Interviewer: The target is the putative N-acetyltransferase YycN from Brevibacillus.

Target sequence: MEIKMASKEDMTFLYEKTPQALQEGTLGYINVDFESIEEPIHKLLEKGAWYLVGKQNEQIVGWVLAGSITEQFTNKELGYIFELYVMPEWRGKGYAKPLMEGAIQRLKEQGYAEIRLNVYVANRAKALYEKLGFQERNVIMSLK

Starting nanobody, numbered sequentially: EVQLVESGGGLVQAGGSLRLSCVASGITLDDNLLAWYRQPPGNERDWVATIIAKVTRYADSVKGRFTVSRDNAKNTLYLQMNSLEPEDTATYYCWDNDDRIWGQGTLVTVSS

Computed backbone of the complex, before any changes:
């Protein structure tokens, strides 16, 4: 699998698929507090977020949306992974790991000392993130 | 010199229409991801519409009333605004995501 920053053609494909990608499961940042799923992505892009794309035989396998956040009380810029998506036909083949590794490496090259993500507790990908070195920081709990 | 220049703003009565233009110089807009944002008086800049190639997306507040388009021959991004409401009053900015450059803005005032 070839991993590259999204080209203009890749961006068109990703943009068409974004509603499906957000709906099918991703990291929790976009879905935690939102009434409209698409508007947060536009704000992230305006603030410098970028897509990293994985390709096999010129077909998009999946992507990562990454960038930074400003931590509210410290005003520090932190690296952040907002979305990880693997196309349904490519799932279960181990492609999520190299996509995450590529995004992590690029965030480190940009100088971020800390990289965060938000994952739902029951998400099977949590084990992948722990193997990549992510550790729990916060737990959101709900009572119905 | 690379710049984006918006025009077409002004004062309009509620229910009216305006067409904003954003002309690029020093760069080619081509198939870039281009967007319109707006900043209401005293508020943060909000996303309005995006176009990449032929794909368009709109904020819920403007869907059905606003249309984003571009003319590559004129190196120009457009925003057609119909059925304007007082809450559409803002300074409107164009954004080229690929080149990471803003225009200077054009003021739209919608009176009741």
């Amino acid at each position: 699998m070839e991993i590259k920053m999204a080209s203009k053609e890749d961006m068109t494909f990703l943009y068409e698929k974004t509603p499906q990608a957000l709906q099918e499961g991703t990291l929790g940042y976009i879905n935690v507090d939102f009434e409209s799923i698409e508007e947060p992505i536009h704000k992230l892009l305006e603030k410098g977020a970028w897509y990293l794309v994985g390709k096999q035989n010129e077909q998009i396998v999946g992507w990562v949306l990454a960038g930074s956040i400003t931590e509210q009380f410290t005003n520090k810029e932190l690296g952040y992974i907002f979305e990880l998506y693997v196309m349904p036909e490519w799932r279960g083949k181990g492609y999520a790991k190299p996509l995450m590794e590529g995004a992590i490496q690029r965030l480190k090259e940009q100088g971020y000392a800390e990289i965060r993500l938000n994952v739902y507790v029951a998400n099977r990908a949590k084990a992948l993130y722990e193997k990549l070195g992510f550790q729990e920081r916060n737990v959101i709990m709900s009572l119905k | 010199e690379v710049q984006l220049v918006e025009s077409g703003g002004g004062l309009v009565q509620a229910g009216g229409s305006l067409r904003l233009s954003c002309v690029a110089s020093g760069i080619t807009l081509d198939d870039n991801l281009l967007a319109w944002y707006r900043q209401p008086p005293g508020n943060e800049r909000d996303w309005v519409a995006t176009i990449i190639a032929k794909v368009t997306r709109y904020a819920d507040s403007v869907k059905g009333r606003f249309t984003v388009s571009r003319d590559n021959a004129k190196n120009t991004l457009y925003l057609q605004m119909n059925s304007l409401e007082p809450e559409d009053t803002a300074t409107y900015y164009c954004w080229d995501n690929d080149d990471r450059i803003w225009g200077q803005g054009t003021l739209v005032t919608v009176s009741s």

Designer: All structures and outcomes here are model predictions, plausible but never measured.

Interviewer: The first trial is N to V at binder position 97, in CDR3, where asparagine grazes the target's L45. Is the variant predicted to lose affinity?

Designer: Yes, affinity is lost, and no reliable pose emerges. Valine is hydrophobic, but may be too short to gain useful packing.

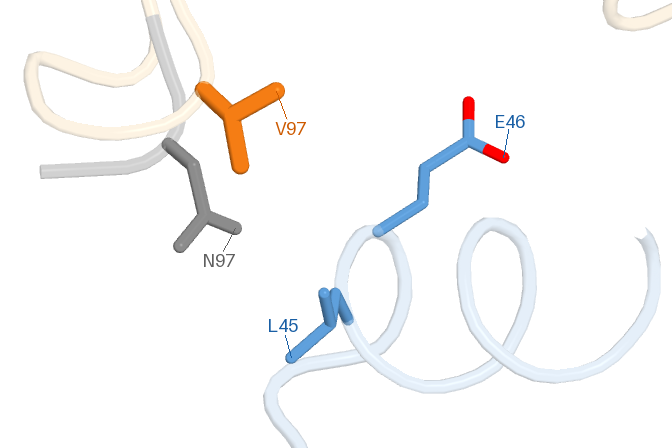
N to V at 97 near L45 and E46, with the old side chain gray, the new one orange and target residues blue. Dashes in these pictures mark polar contacts in a single prediction; the description keeps to bonds found in a majority of the models.

Interviewer: In CDR1, L33 lightly touches the target's M11 and L45. Is predicted binding better with L to F at position 33?

Designer: Yes, better. Phenylalanine packs against the target's M11, Y15, H42 and L45, probably filling a largely hydrophobic patch more fully. This becomes the baseline.

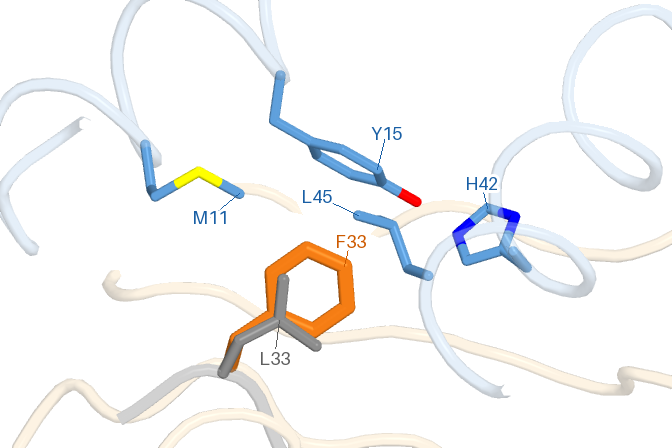
L to F at 33, with target M11, Y15, H42 and L45.

Interviewer: CDR3's R100 hydrogen-bonds to the target backbone at L45 and E46. Does modelled binding get worse or better with R to K at position 100?

Designer: Most likely neither. Lysine loses those bonds and only brushes the target's L45 and A49, but its positive charge may suffice. The baseline stays.

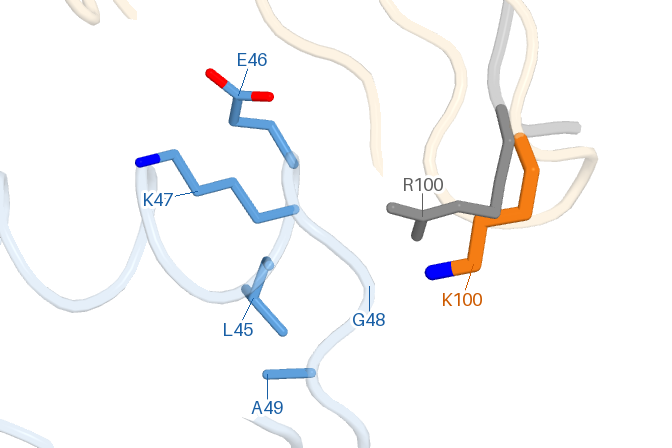
R to K at 100, with target L45 through A49.

Interviewer: Next come T to Y at position 50 and N to S at position 97. CDR2's T50 contacts the target's Y15 and hydrogen-bonds to its H42, while N97 grazes its L45. Does predicted affinity fall?

Designer: Yes, sharply, leaving no dependable pose. Tyrosine might crowd the interface, but the two mutations' effects can't be separated.

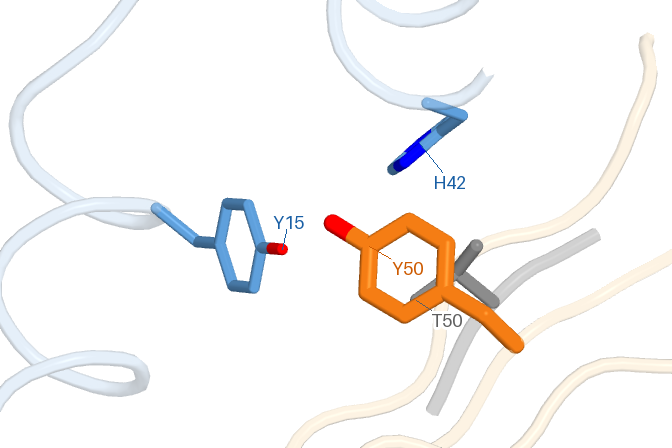
T to Y at 50, with target Y15 and H42.

Interviewer: CDR2's A53 just reaches the target's T12. Should the binder bind better with A to S at position 53?

Designer: No, about the same in the model. Serine sits more closely against T12, apparently to little benefit, so alanine stays.

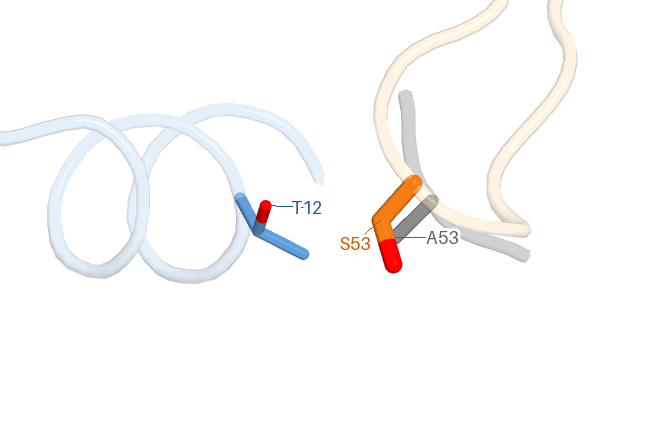
A to S at 53, with target T12.

Interviewer: Is binding expected to get worse or better with R to A at position 100, where arginine bonds to the target's L45 and E46 backbone?

Designer: Worse, most likely, and the pose becomes uncertain. Unlike lysine, alanine gives up both reach and charge, and either could matter.

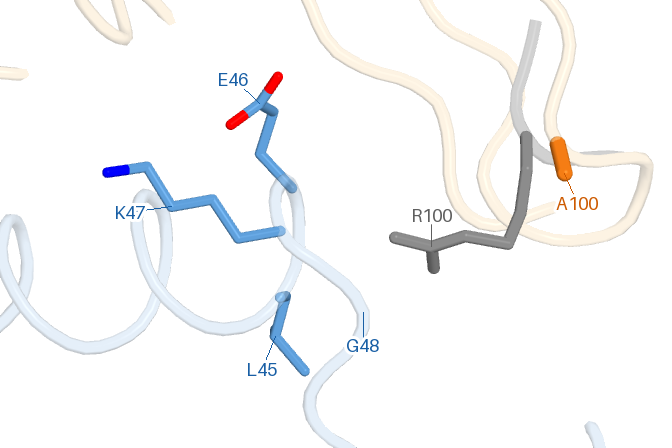
R to A at 100, with target L45 through G48.

Interviewer: Take N to Y at position 97, again replacing that faint contact with the target's L45. Is affinity predicted to drop?

Designer: No, it rises greatly. Tyrosine packs against the target's M11 and L45, and the binder's W95 also meets L45, though R100 loses its bond there. The ring probably spans a gap that asparagine and valine cannot. Y97 joins F33 in the baseline.

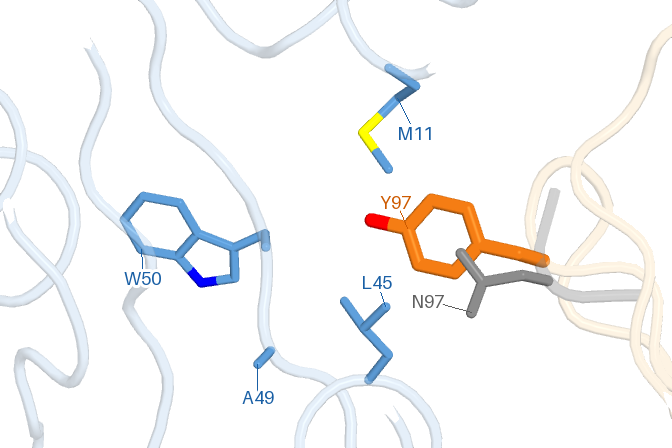
N to Y at 97, with target M11, L45, A49 and W50.

Interviewer: F33 now rests against the target's M11, Y15 and L45. Is modelled binding better with F to T at position 33?

Designer: No, far worse, with no convincing pose. Small, polar threonine presumably leaves that hydrophobic patch uncovered.

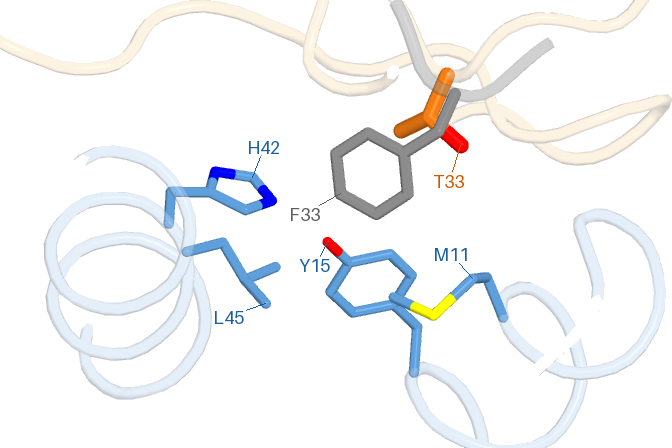
F to T at 33, with target M11, Y15, H42 and L45.

Interviewer: On this baseline, A53 still skims the target's T12. Is predicted binding worse or better with A to S at position 53?

Designer: Most likely neither. Serine also just skims T12, so its hydroxyl seems to add nothing. Alanine remains.

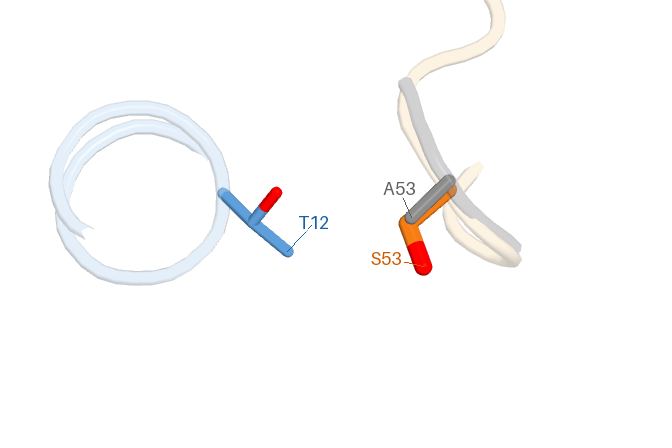
A to S at 53, beside target T12.

Interviewer: CDR2's I52 lies against the target's M11, T12 and Y15. Does I to L at position 52 cost affinity in the model?

Designer: No, affinity is preserved. Leucine covers the same residues, as suits its similar size and hydrophobicity. The baseline is unchanged.

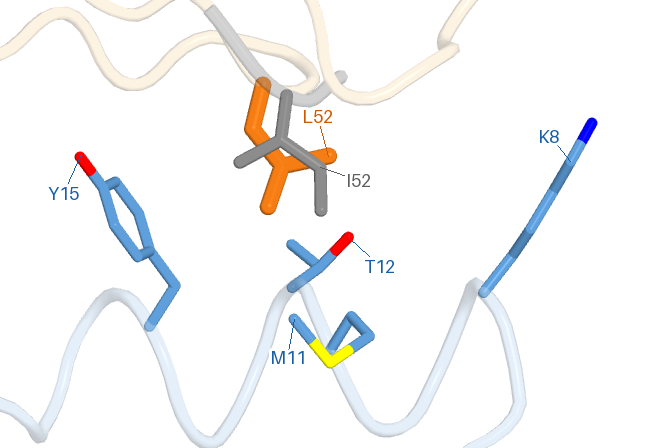
I to L at 52, with target K8, M11, T12 and Y15.

Interviewer: Now N to P at position 32 with I to F at position 52. CDR1's N32 hydrogen-bonds to the target's K8, and I52 covers its M11, T12 and Y15. Is binding predicted to improve?

Designer: Yes, it improves. Phenylalanine keeps those contacts and adds K8. Proline hardly meets K8, but the binder's D31 backbone now bonds to it. Broader packing or a stiffer loop could be responsible, and this trial can't say which. Both mutations enter the baseline.

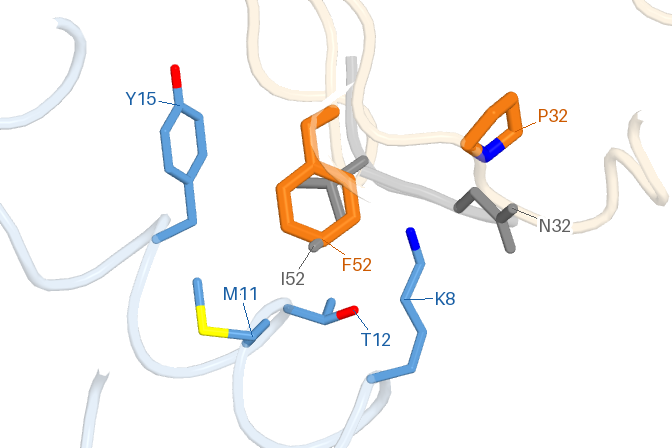
I to F at 52 and N to P at 32, with target K8, M11, T12 and Y15.

Interviewer: Given that backbone bond from D31 to the target's K8, is predicted binding worse or better with D to E at position 31?

Designer: Much worse, most likely. Glutamate keeps both bond and charge. Elsewhere some contacts come and others go, including F33's with the target's L45, but they don't clearly explain the drop.

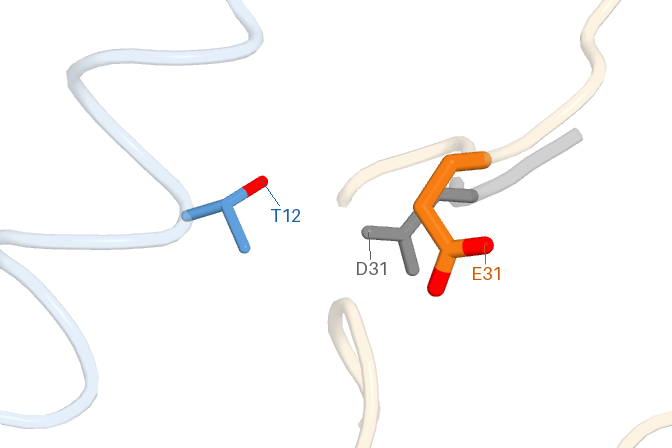
D to E at 31, with target T12.

Interviewer: R100 again bonds to the target backbone at both L45 and E46. Is affinity expected to fall with R to M at position 100?

Designer: Yes, steeply. Methionine only brushes the target's E46 and G48, and the binder's F33 loses the target's Y15 and L45. Methionine is long but neutral, which suggests that positive charge matters beside this acidic helix end.

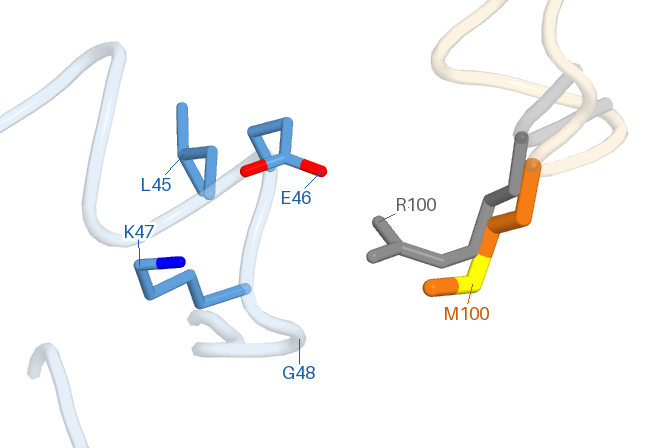
R to M at 100, with target L45 through G48.

Interviewer: Consider D to G at position 31 with F to I at position 52. D31 bonds to the target's K8, and F52 covers its K8, M11, T12 and Y15. Is modelled binding better?

Designer: No, far worse. Glycine loses the bond and isoleucine no longer reaches K8. A looser hold on that lysine is a plausible cause, but neither mutation can be singled out here.

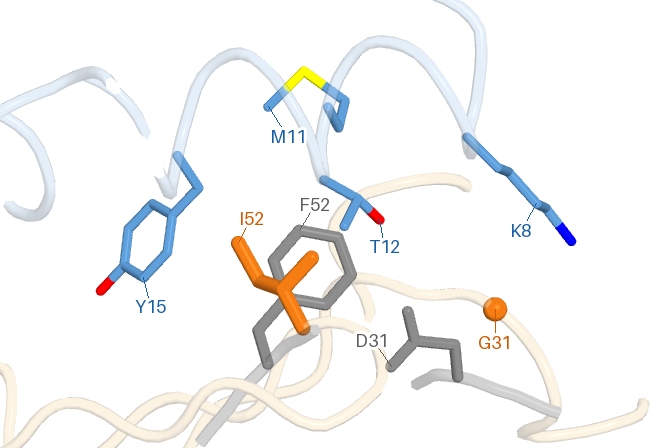
D to G at 31 and F to I at 52, with target K8, M11, T12 and Y15.

Interviewer: The baseline's F33 contacts the target's Y15 and L45. Is predicted binding worse or better with F to M at position 33?

Designer: Most likely neither. Methionine keeps Y15 though not L45, suggesting that a long hydrophobic chain can substitute for the ring. Phenylalanine stays.

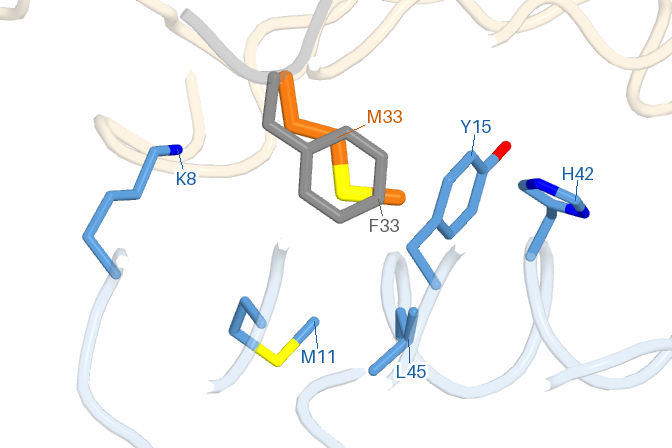
F to M at 33, with target K8, M11, Y15, H42 and L45.

Interviewer: What about F to I at position 52 alone, replacing the ring against the target's K8, M11, T12 and Y15? Is affinity predicted to suffer?

Designer: Yes, heavily. Isoleucine holds only M11 and Y15. With P32 present, the ring's wider coverage appears important, though proline's own contribution remains unknown.

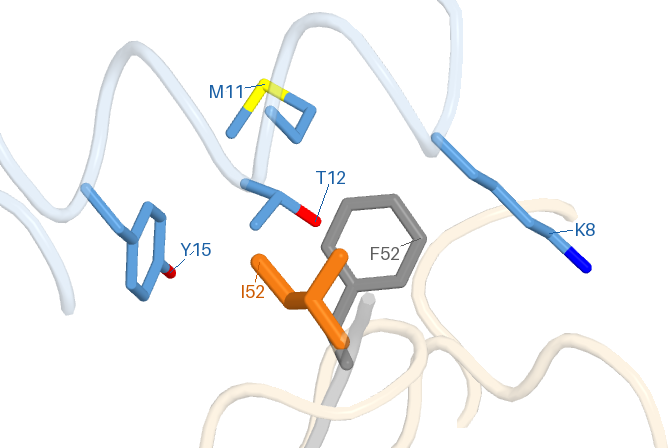
F to I at 52, the old binder overlaid on the new pose, with target K8, M11, T12 and Y15.

Interviewer: On this baseline, is binding expected to be better with R to K at position 100, replacing the arginine bonded to the target's L45 and E46 backbone?

Designer: No, about the same. Lysine makes no lasting target contact, which again points to charge more than particular hydrogen bonds. Arginine stays.

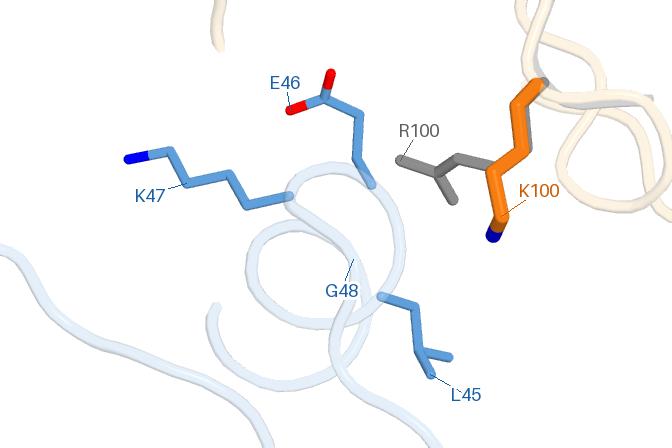
R to K at 100, with target L45 through G48.

Interviewer: Which design is best overall?

Designer: The one carrying P32, F33, F52 and Y97. It is predicted to bind far better than the starting nanobody, with a confidently modelled interface.

Final sequence: EVQLVESGGGLVQAGGSLRLSCVASGITLDDPFLAWYRQPPGNERDWVATIFAKVTRYADSVKGRFTVSRDNAKNTLYLQMNSLEPEDTATYYCWDYDDRIWGQGTLVTVSS

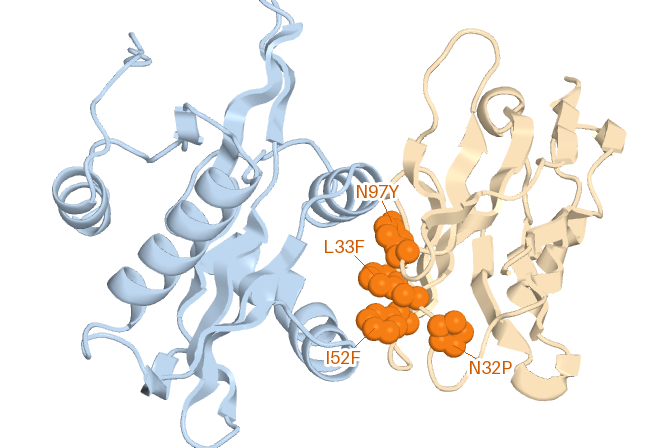
The final complex, with the target pale blue, the binder pale orange and side chains that differ from the start as orange spheres.

Interviewer: What does this target want from a binder?

Designer: The predictions favor large, mostly aromatic side chains against two helical stretches of the target, K8 to Y15 and H42 to E46. Binder position 52 favors phenylalanine, and 33 takes phenylalanine or methionine. Position 97 favors tyrosine, which finally packs against the target's L45 and E46 and bonds to its H42 backbone. Position 100 favors a positive charge, 31 favors aspartate, and 53 accepts alanine or serine.

Around these, the binder's Y37, W47, W95 and W102 supply packing, while its R57, D98 and D46 form salt bridges with the target's E38, K8 and K43 respectively. None of those is tested by mutation.

The predictions argue against threonine at 33, valine at 97, alanine or methionine at 100, glutamate at 31, isoleucine at 52 alongside P32, and the pairing of tyrosine at 50 with serine at 97.